Mutating a minibinder against a DUF2141 protein

The target was a DUF2141 domain-containing protein from Sphingomonadaceae.

Its sequence, possibly just one domain of the protein: MLLAAMAGSVGAAPALQPQPLLMGLEGLRSGKGQILVCVTRSPAHFPDCSHDPDKRHFAVPASAAPVGLGQLAPGIYAIAIIHDENGNGKLDTFAGIPREGVGFSRNPAIRFGAPSFRSASFSVGGGEVEQDIRLKYFL

The starting binder: ESLKERYEKAYERLSDDDKREFLEETGMSEEEFEEGYEKYLDALENPSPDAKQSVDFDWGGNASPLQRLYMRFFFLFVYLLQ

Backbone model:
Amino acid sequence: MLLAAMAGSVGAAPALQPQPLLMGLEGLRSGKGQILVCVTRSPAHFPDCSHDPDKRHFAVPASAAPVGLGQLAPGIYAIAIIHDENGNGKLDTFAGIPREGVGFSRNPAIRFGAPSFRSASFSVGGGEVEQDIRLKYFL
Amino acid sequence: ESLKERYEKAYERLSDDDKREFLEETGMSEEEFEEGYEKYLDALENPSPDAKQSVDFDWGGNASPLQRLYMRFFFLFVYLLQ
């Protein structure tokens, strides 16, 4: 009896499965260094997710875009990035001015403060997700 | 053109309505704003160790009063330069 049970191919609905996230970058001023990436579903960990239990913060080469950021469970997410040109793993500032490029998913307007999680948020669950993030440089 | 000069030109575009909204959102008095503006312009020309920071990507959430002042004026000038 080697005709074992046929494994039924039952796919979950797309909204229930992890979905790939792709990130494109616009307006890079150089290919030097790395992009520090924070992907979070927690408003409390936006834009700094270094303490997010999901641990979705990492670096990719600045030259690697567009780049996959992994598989995301369905939910509402936001992305914050730094173009870390000198590779020190931090946001360097001068008089509060970022010395390096920054960007946020959905490219929200910056007005009197950092963008809110809501202004940067996007949904995951309807298939592959792409976010084209525009770098802004102030120095 | 220096950064200070760019910001001074941008400051000329600061409307009364935008200034009022900025003061309301930051909680600054007009006196604090005027003093802060001068201090910020001085920091742009006369760098000190306190003006140079390497921070986590939290925009200085645990920042000192001086660093918060820097952040507030930075965001004002980002708005004015858009």

All structures and binding effects described here were predicted by computation, not measured in a laboratory.

The first mutant, Y70N/F75M, was computed to bind more weakly than the starting design. On the binder's fourth helix, Tyr70 had rested on target Ala95, and Phe75 on target Ile110, Phe112, Gly113 and Ala114. The mutant could not be placed reliably, so its contacts were unknown, although giving up both aromatic rings plausibly cost it packing.

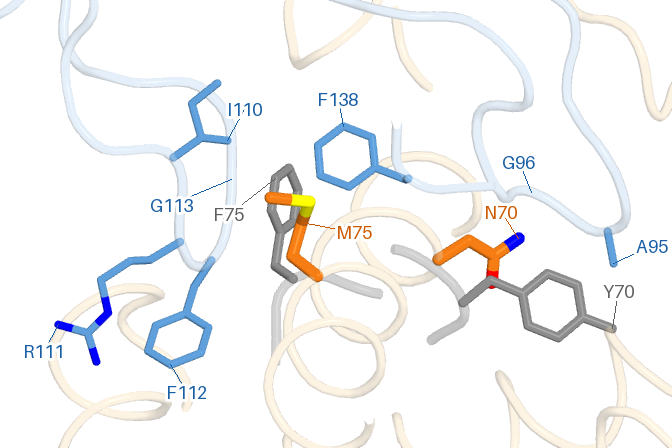
F75M and Y70N near target Ala95, Ile110 and Phe112, with old side chains in gray, new ones in orange and target residues in blue. These views use one predicted model apiece and draw its polar contacts as dashes; the text goes by what most predictions agree on, which may be fewer bonds.

The L44Q/Y70F variant lost predicted affinity. Binder Leu44 had only grazed target Phe94, Ala95 and Ile97, and glutamine brought a polar group to that nonpolar neighborhood, while binder Tyr70 lost just its hydroxyl. No dependable complex emerged to show which change mattered.

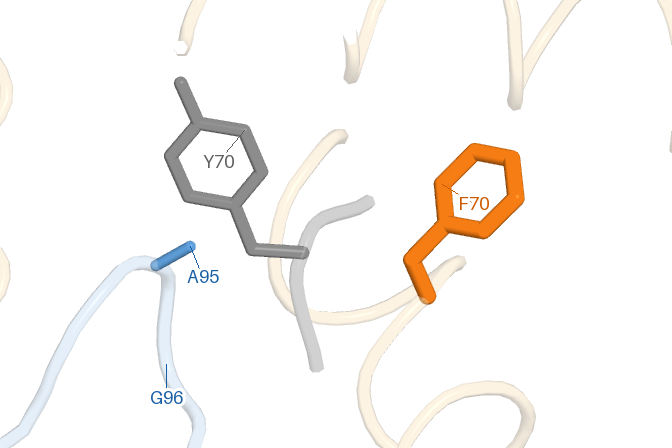
Y70F beside target Ala95 and Gly96.

When L76F/Q82M was made, the expected binding was poorer. Binder Leu76 had lain against target Phe112, and binder Gln82 had hydrogen-bonded to the backbone of target Ile110. Methionine could not replace that amide, and phenylalanine may have crowded its neighbors, but the bound arrangement was uncertain. The starting sequence remained the working design.

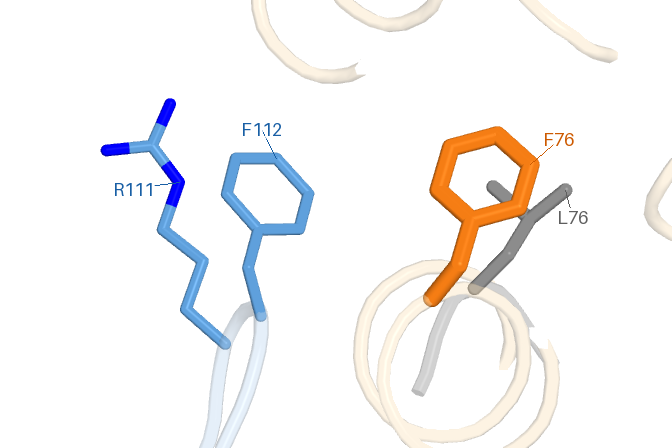
L76F beside target Arg111 and Phe112.

Introduced into this binder, K52Y/W59F was a large improvement for predicted binding. In the binder's strand, Lys52 had hardly reached target Thr93 and Phe94, whereas tyrosine packed against Phe94. In the following loop, Trp59 had touched target Pro47, Pro98, Val102 and Phe104; the smaller phenylalanine kept Pro47 and met Leu91 and Ala114 instead of the others. The added aromatic contact, a better-seated loop or both could have been responsible. This mutant became the working design.

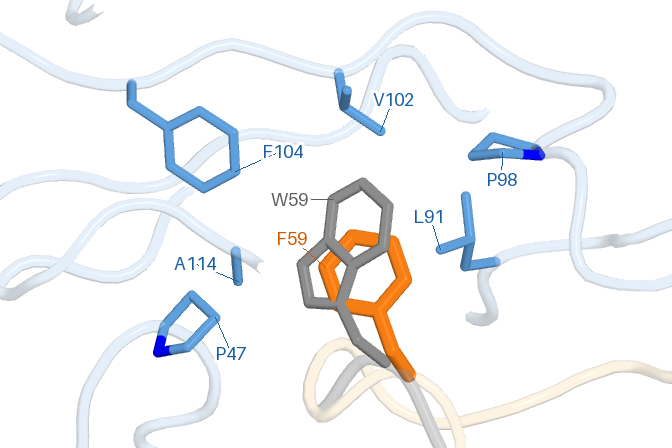
W59F among target Pro47, Leu91, Pro98, Val102, Phe104 and Ala114.

Under S54Y/F74I, modelled binding was far worse. Binder Ser54 had touched target Lys90 and hydrogen-bonded to Asp92, while binder Phe74 had nestled among target Gly96, Ile97, Pro98 and Phe138. The mutant had no trustworthy placement. Tyrosine may have been too long to reproduce the serine's bond, and branched isoleucine may have fitted poorly where a flat ring had been.

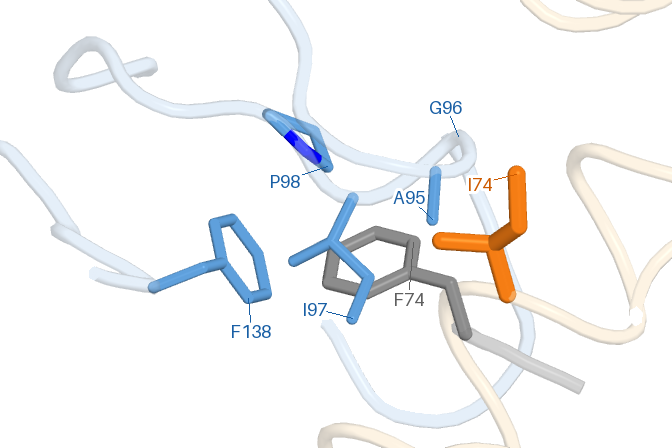
F74I with target Gly96, Ile97, Pro98 and Phe138.

Compared with the working design, Q53R/F74Y produced far looser predicted binding. Binder Gln53 had bonded to target Thr93 through its backbone, which arginine could in principle also do. Tyrosine at binder position 74 added a hydroxyl in largely nonpolar surroundings, where burial could be costly. With both mutations made together and no reliable structure, that remained a suspicion.

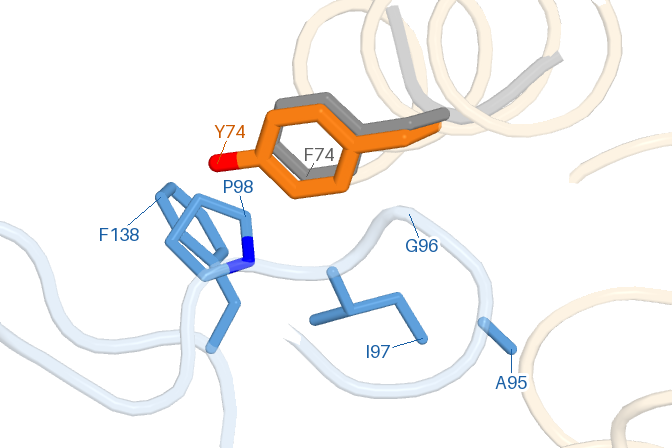
F74Y with target Gly96, Ile97, Pro98 and Phe138.

For Y40W/V78A, the computation gave tighter binding. Binder Trp40 kept the tyrosine's hydrogen bond to the backbone of target Ala95 and its packing there, and also reached target Ile97. Binder Ala78 still touched target Ile110 but lost Phe138. Elsewhere, binder Tyr52 gained target Arg99, binder Asp18 lost a salt bridge to target Arg111, and binder Phe75 left target Ile110. The broader ring at position 40 seemed the likelier source of the gain, and both mutations were carried forward.

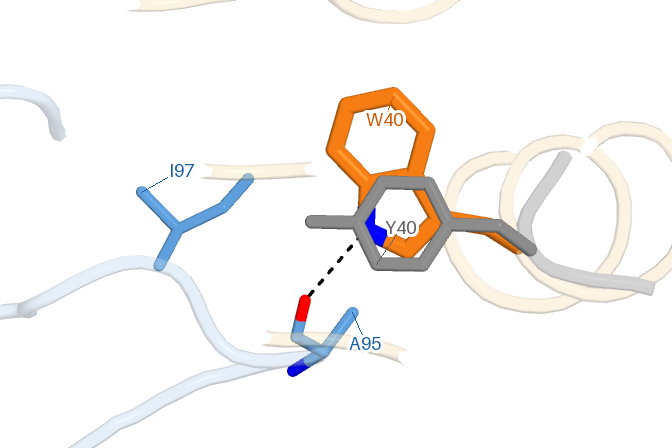
Y40W beside target Ala95 and Ile97.

The Y7F/Y52K variant was predicted to lose affinity. Binder Tyr7 had leaned on target Ile97, but phenylalanine found no lasting contact. Restoring lysine at binder position 52 gave up the packing on target Phe94 and Arg99, and binder Met71 also came away from target Gly96. This agreed with a useful role for Tyr52, although that position again had not changed alone.

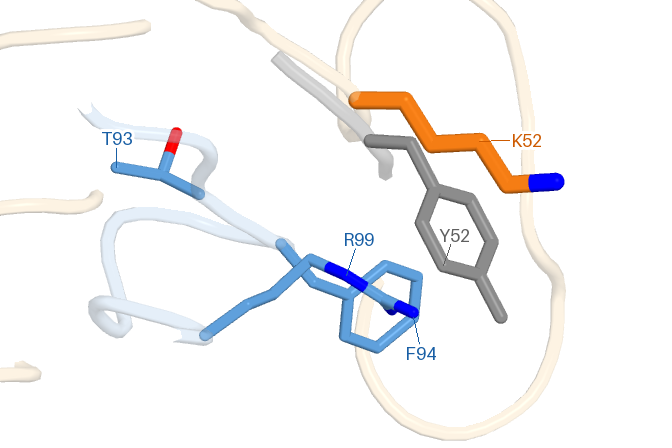
Y52K near target Thr93, Phe94 and Arg99.

With V55A/Y70Q in place, binding was expected to be poorer. Binder Ala55 preserved the backbone hydrogen bond with target Leu91 but lost the valine's packing against it, while binder Gln70 still touched target Ala95. Binder Trp40 stopped packing on Ala95, and binder Gln53 lost a hydrogen bond to target Thr93, suggesting a general loosening along this stretch.

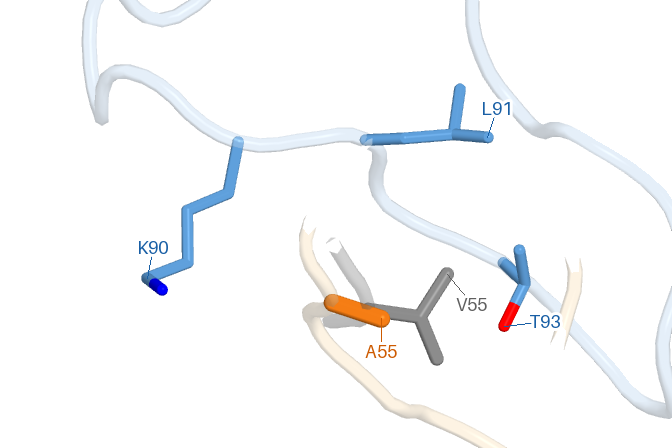
V55A beside target Lys90, Leu91 and Thr93.

In the working design, E25I/L44V was a roughly neutral change for predicted binding. Binder position 25 exchanged a salt bridge with target Arg111 for nonpolar contact with Phe112. Binder Leu44, which by now packed against target Phe94, became a shorter valine that only brushed it. Gains and losses may have cancelled, and the mutant was not kept.

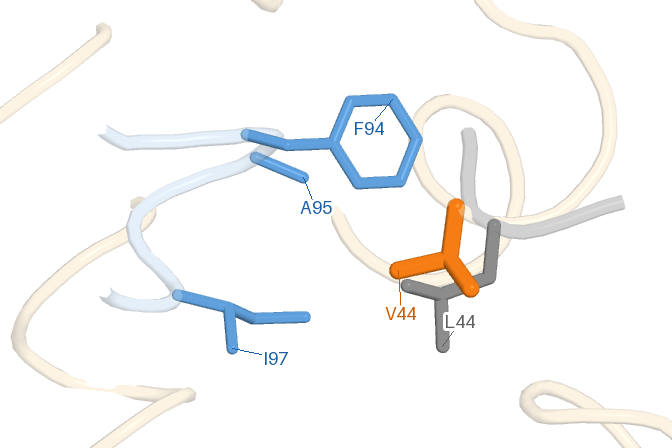
L44V near target Phe94, Ala95 and Ile97.

Under L3V/Y79L, computed binding was worse. Binder position 3 kept target Leu139 but lost Phe94, and position 79 kept target Arg111 but lost Phe112, as did binder Phe22. Binder Phe75 traded target Ala114 for Ile110 and a backbone hydrogen bond with Phe112, and binder Asp18 regained its salt bridge. Those additions apparently did not make up for the thinner cover over the target's phenylalanines.

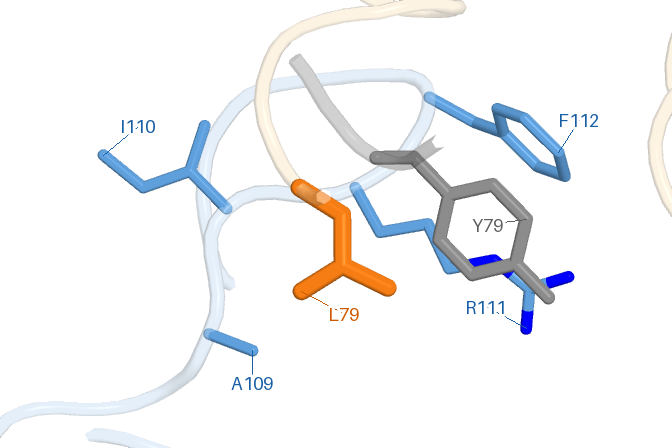
Y79L with target Ala109, Ile110, Arg111 and Phe112.

Set against the working design, K39E/V55F produced about equivalent modelled binding. Binder position 39 had no persistent target contact with either charge. Binder Phe55 kept the backbone bond with target Leu91 but packed on Thr93 instead. Binder Phe57 gained target Leu36 and Val37, while binder Phe59 and Met71 lost target Ala114 and Gly96, respectively. The interface seemed to absorb the larger ring without profit, and neither mutation was retained.

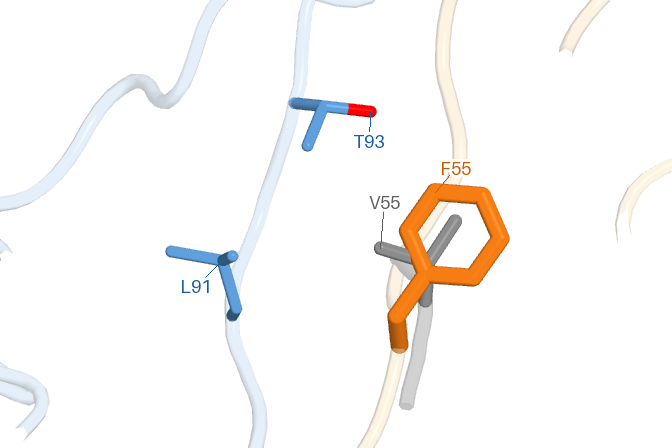
V55F beside target Leu91 and Thr93.

Computed binding for D58L/F75V was essentially unaltered. Binder Asp58 had sat near the like-charged target Asp48; leucine removed that pairing and packed on target Leu91 and Pro98, although binder Phe59 lost target Pro47 and Leu91. Binder Val75 held target Phe112 and Gly113 but no longer reached Ala114. Relief of repulsion may have offset lost packing, and the working design stayed as it was.

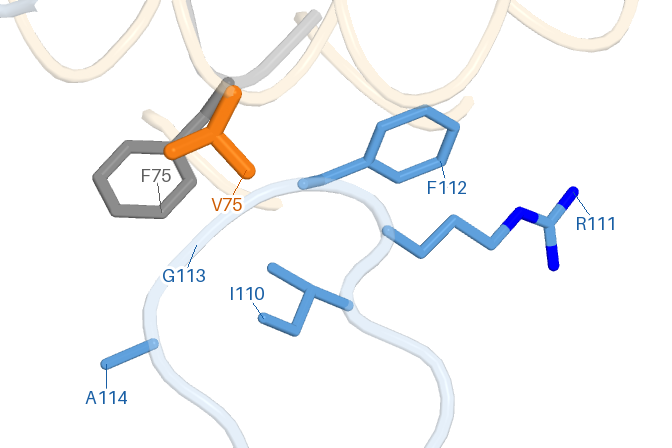
F75V along the target loop from Ile110 to Ala114.

The E21Q/F75A variant lost affinity in the prediction. At binder position 21, the salt bridge with target Arg111 became a hydrogen bond, with contact to Phe112 preserved. Binder Ala75 touched only target Phe112, giving up Gly113 and Ala114, and among other shifts binder Trp40 lost target Ile97. A methyl group was probably too little to cover the loop around Phe112.

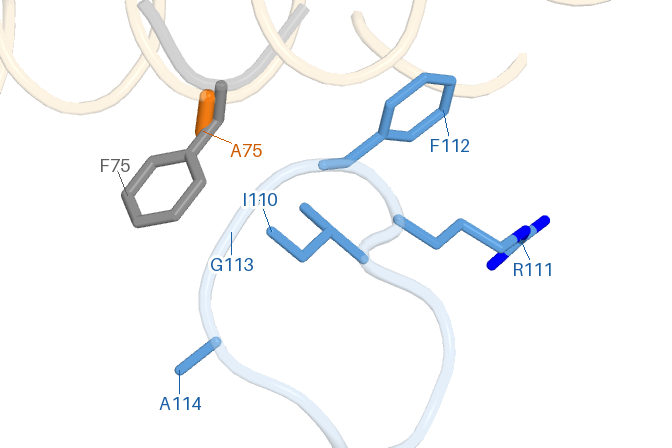
F75A along the target loop from Ile110 to Ala114.

When E21A/F75W was made, the expected binding was better. Binder Ala21 gave up the salt bridge to target Arg111 but still touched Phe112. Binder Trp75 kept target Phe112, Gly113 and Ala114 and extended to Ile110, which binder Tyr79 now reached too. Glycine and alanine leave backbone exposed for a broad ring to lie on, so tryptophan plausibly outweighed the lost charge pair. Both mutations entered the working design.

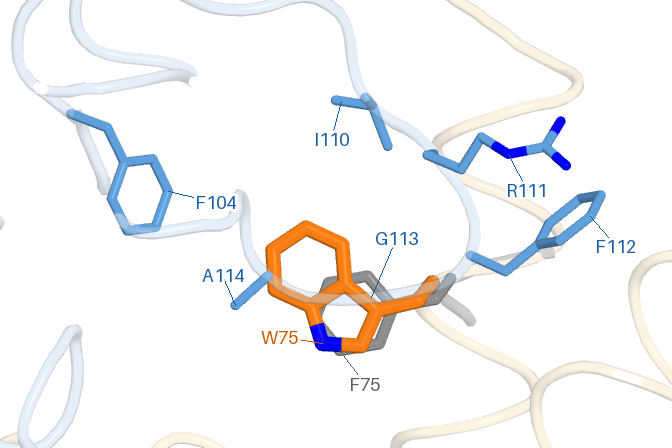
F75W with target Phe104 and the loop from Ile110 to Ala114.

Introduced next, A51N/M71T was an improvement for modelled binding. Binder Asn51 did what alanine had done, packing on target Phe94 and sharing a backbone hydrogen bond with Ala95. Binder Thr71 scarcely reached target Gly96, where methionine had packed, and binder Trp40 lost its packing on Ala95. These contacts did not explain the gain. The pair was carried forward.

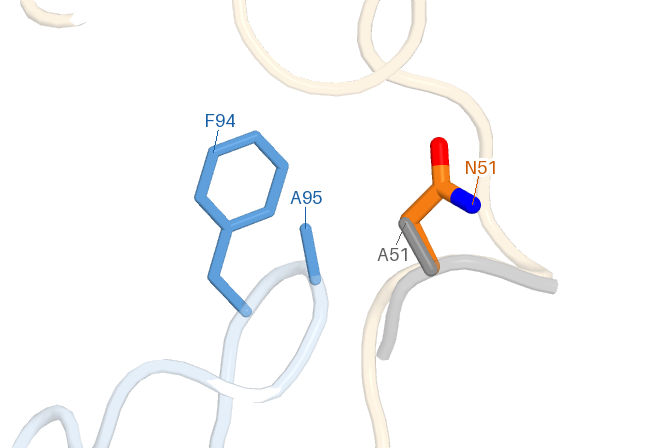
A51N beside target Phe94 and Ala95.

Under P47Q/N51G, predicted binding was far worse. Binder Gln47 touched target Phe94 as proline had, while binder Gly51 kept the backbone bond with target Ala95 but lost Phe94. Binder Gln53 lost a hydrogen bond to target Thr93, although binder Arg6 gained one to the backbone of target Phe138. Removing a proline and adding a glycine may have made the loop leading into the binder's strand too flexible.

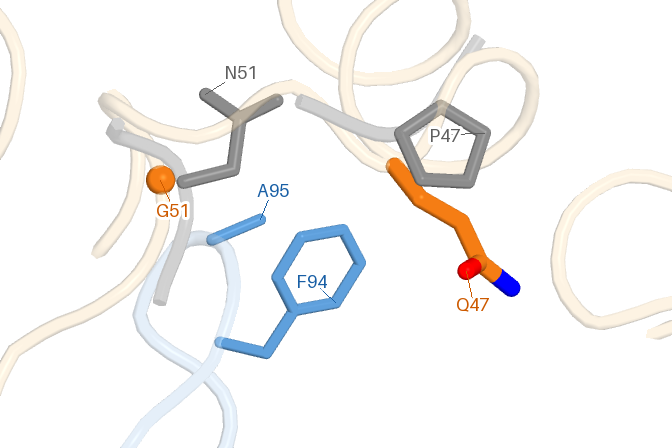
N51G and P47Q near target Phe94 and Ala95.

The best design overall was therefore the one that combined E21A/Y40W/A51N/K52Y/W59F/M71T/F75W/V78A. It was predicted to bind far better than the start, with a confidently modelled interface.

Its sequence: ESLKERYEKAYERLSDDDKRAFLEETGMSEEEFEEGYEKWLDALENPSPDNYQSVDFDFGGNASPLQRLYTRFFWLFAYLLQ

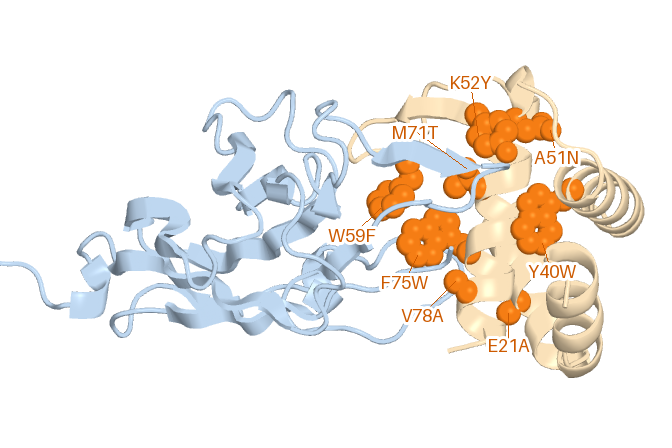
The whole final complex, with the target in pale blue, the binder in pale orange and side chains that differ from the start as orange spheres.

So what did this target want from a binder? The predictions favored a strand and adjoining loop whose backbone, at binder positions 51, 53 and 55, paired with target Ala95, Thr93 and Leu91. Alongside, binder Ser54 and Asp56 made polar contacts with target Asp92 and Lys90, and binder Phe57 and Phe59 lay on nonpolar strand residues. The predictions also favored generous packing around target Phe94 and Ile97, supplied by binder Leu3, Tyr7, Trp40, Pro47, Tyr52 and Phe74, and broad aromatic side chains at binder positions 75 and 79 over the target loop from Ile110 to Ala114. Individual salt bridges to target Arg111 appeared dispensable, and smaller side chains were accepted at binder positions 21, 71 and 78.

The predictions argued against replacing binder Phe74 or Tyr70, cutting position 75 or 55 down to alanine, removing the ring at 52 or 79, and loosening the loop at 47 and 51. Since every mutation came with a partner, each of these preferences remained an inference from paired changes.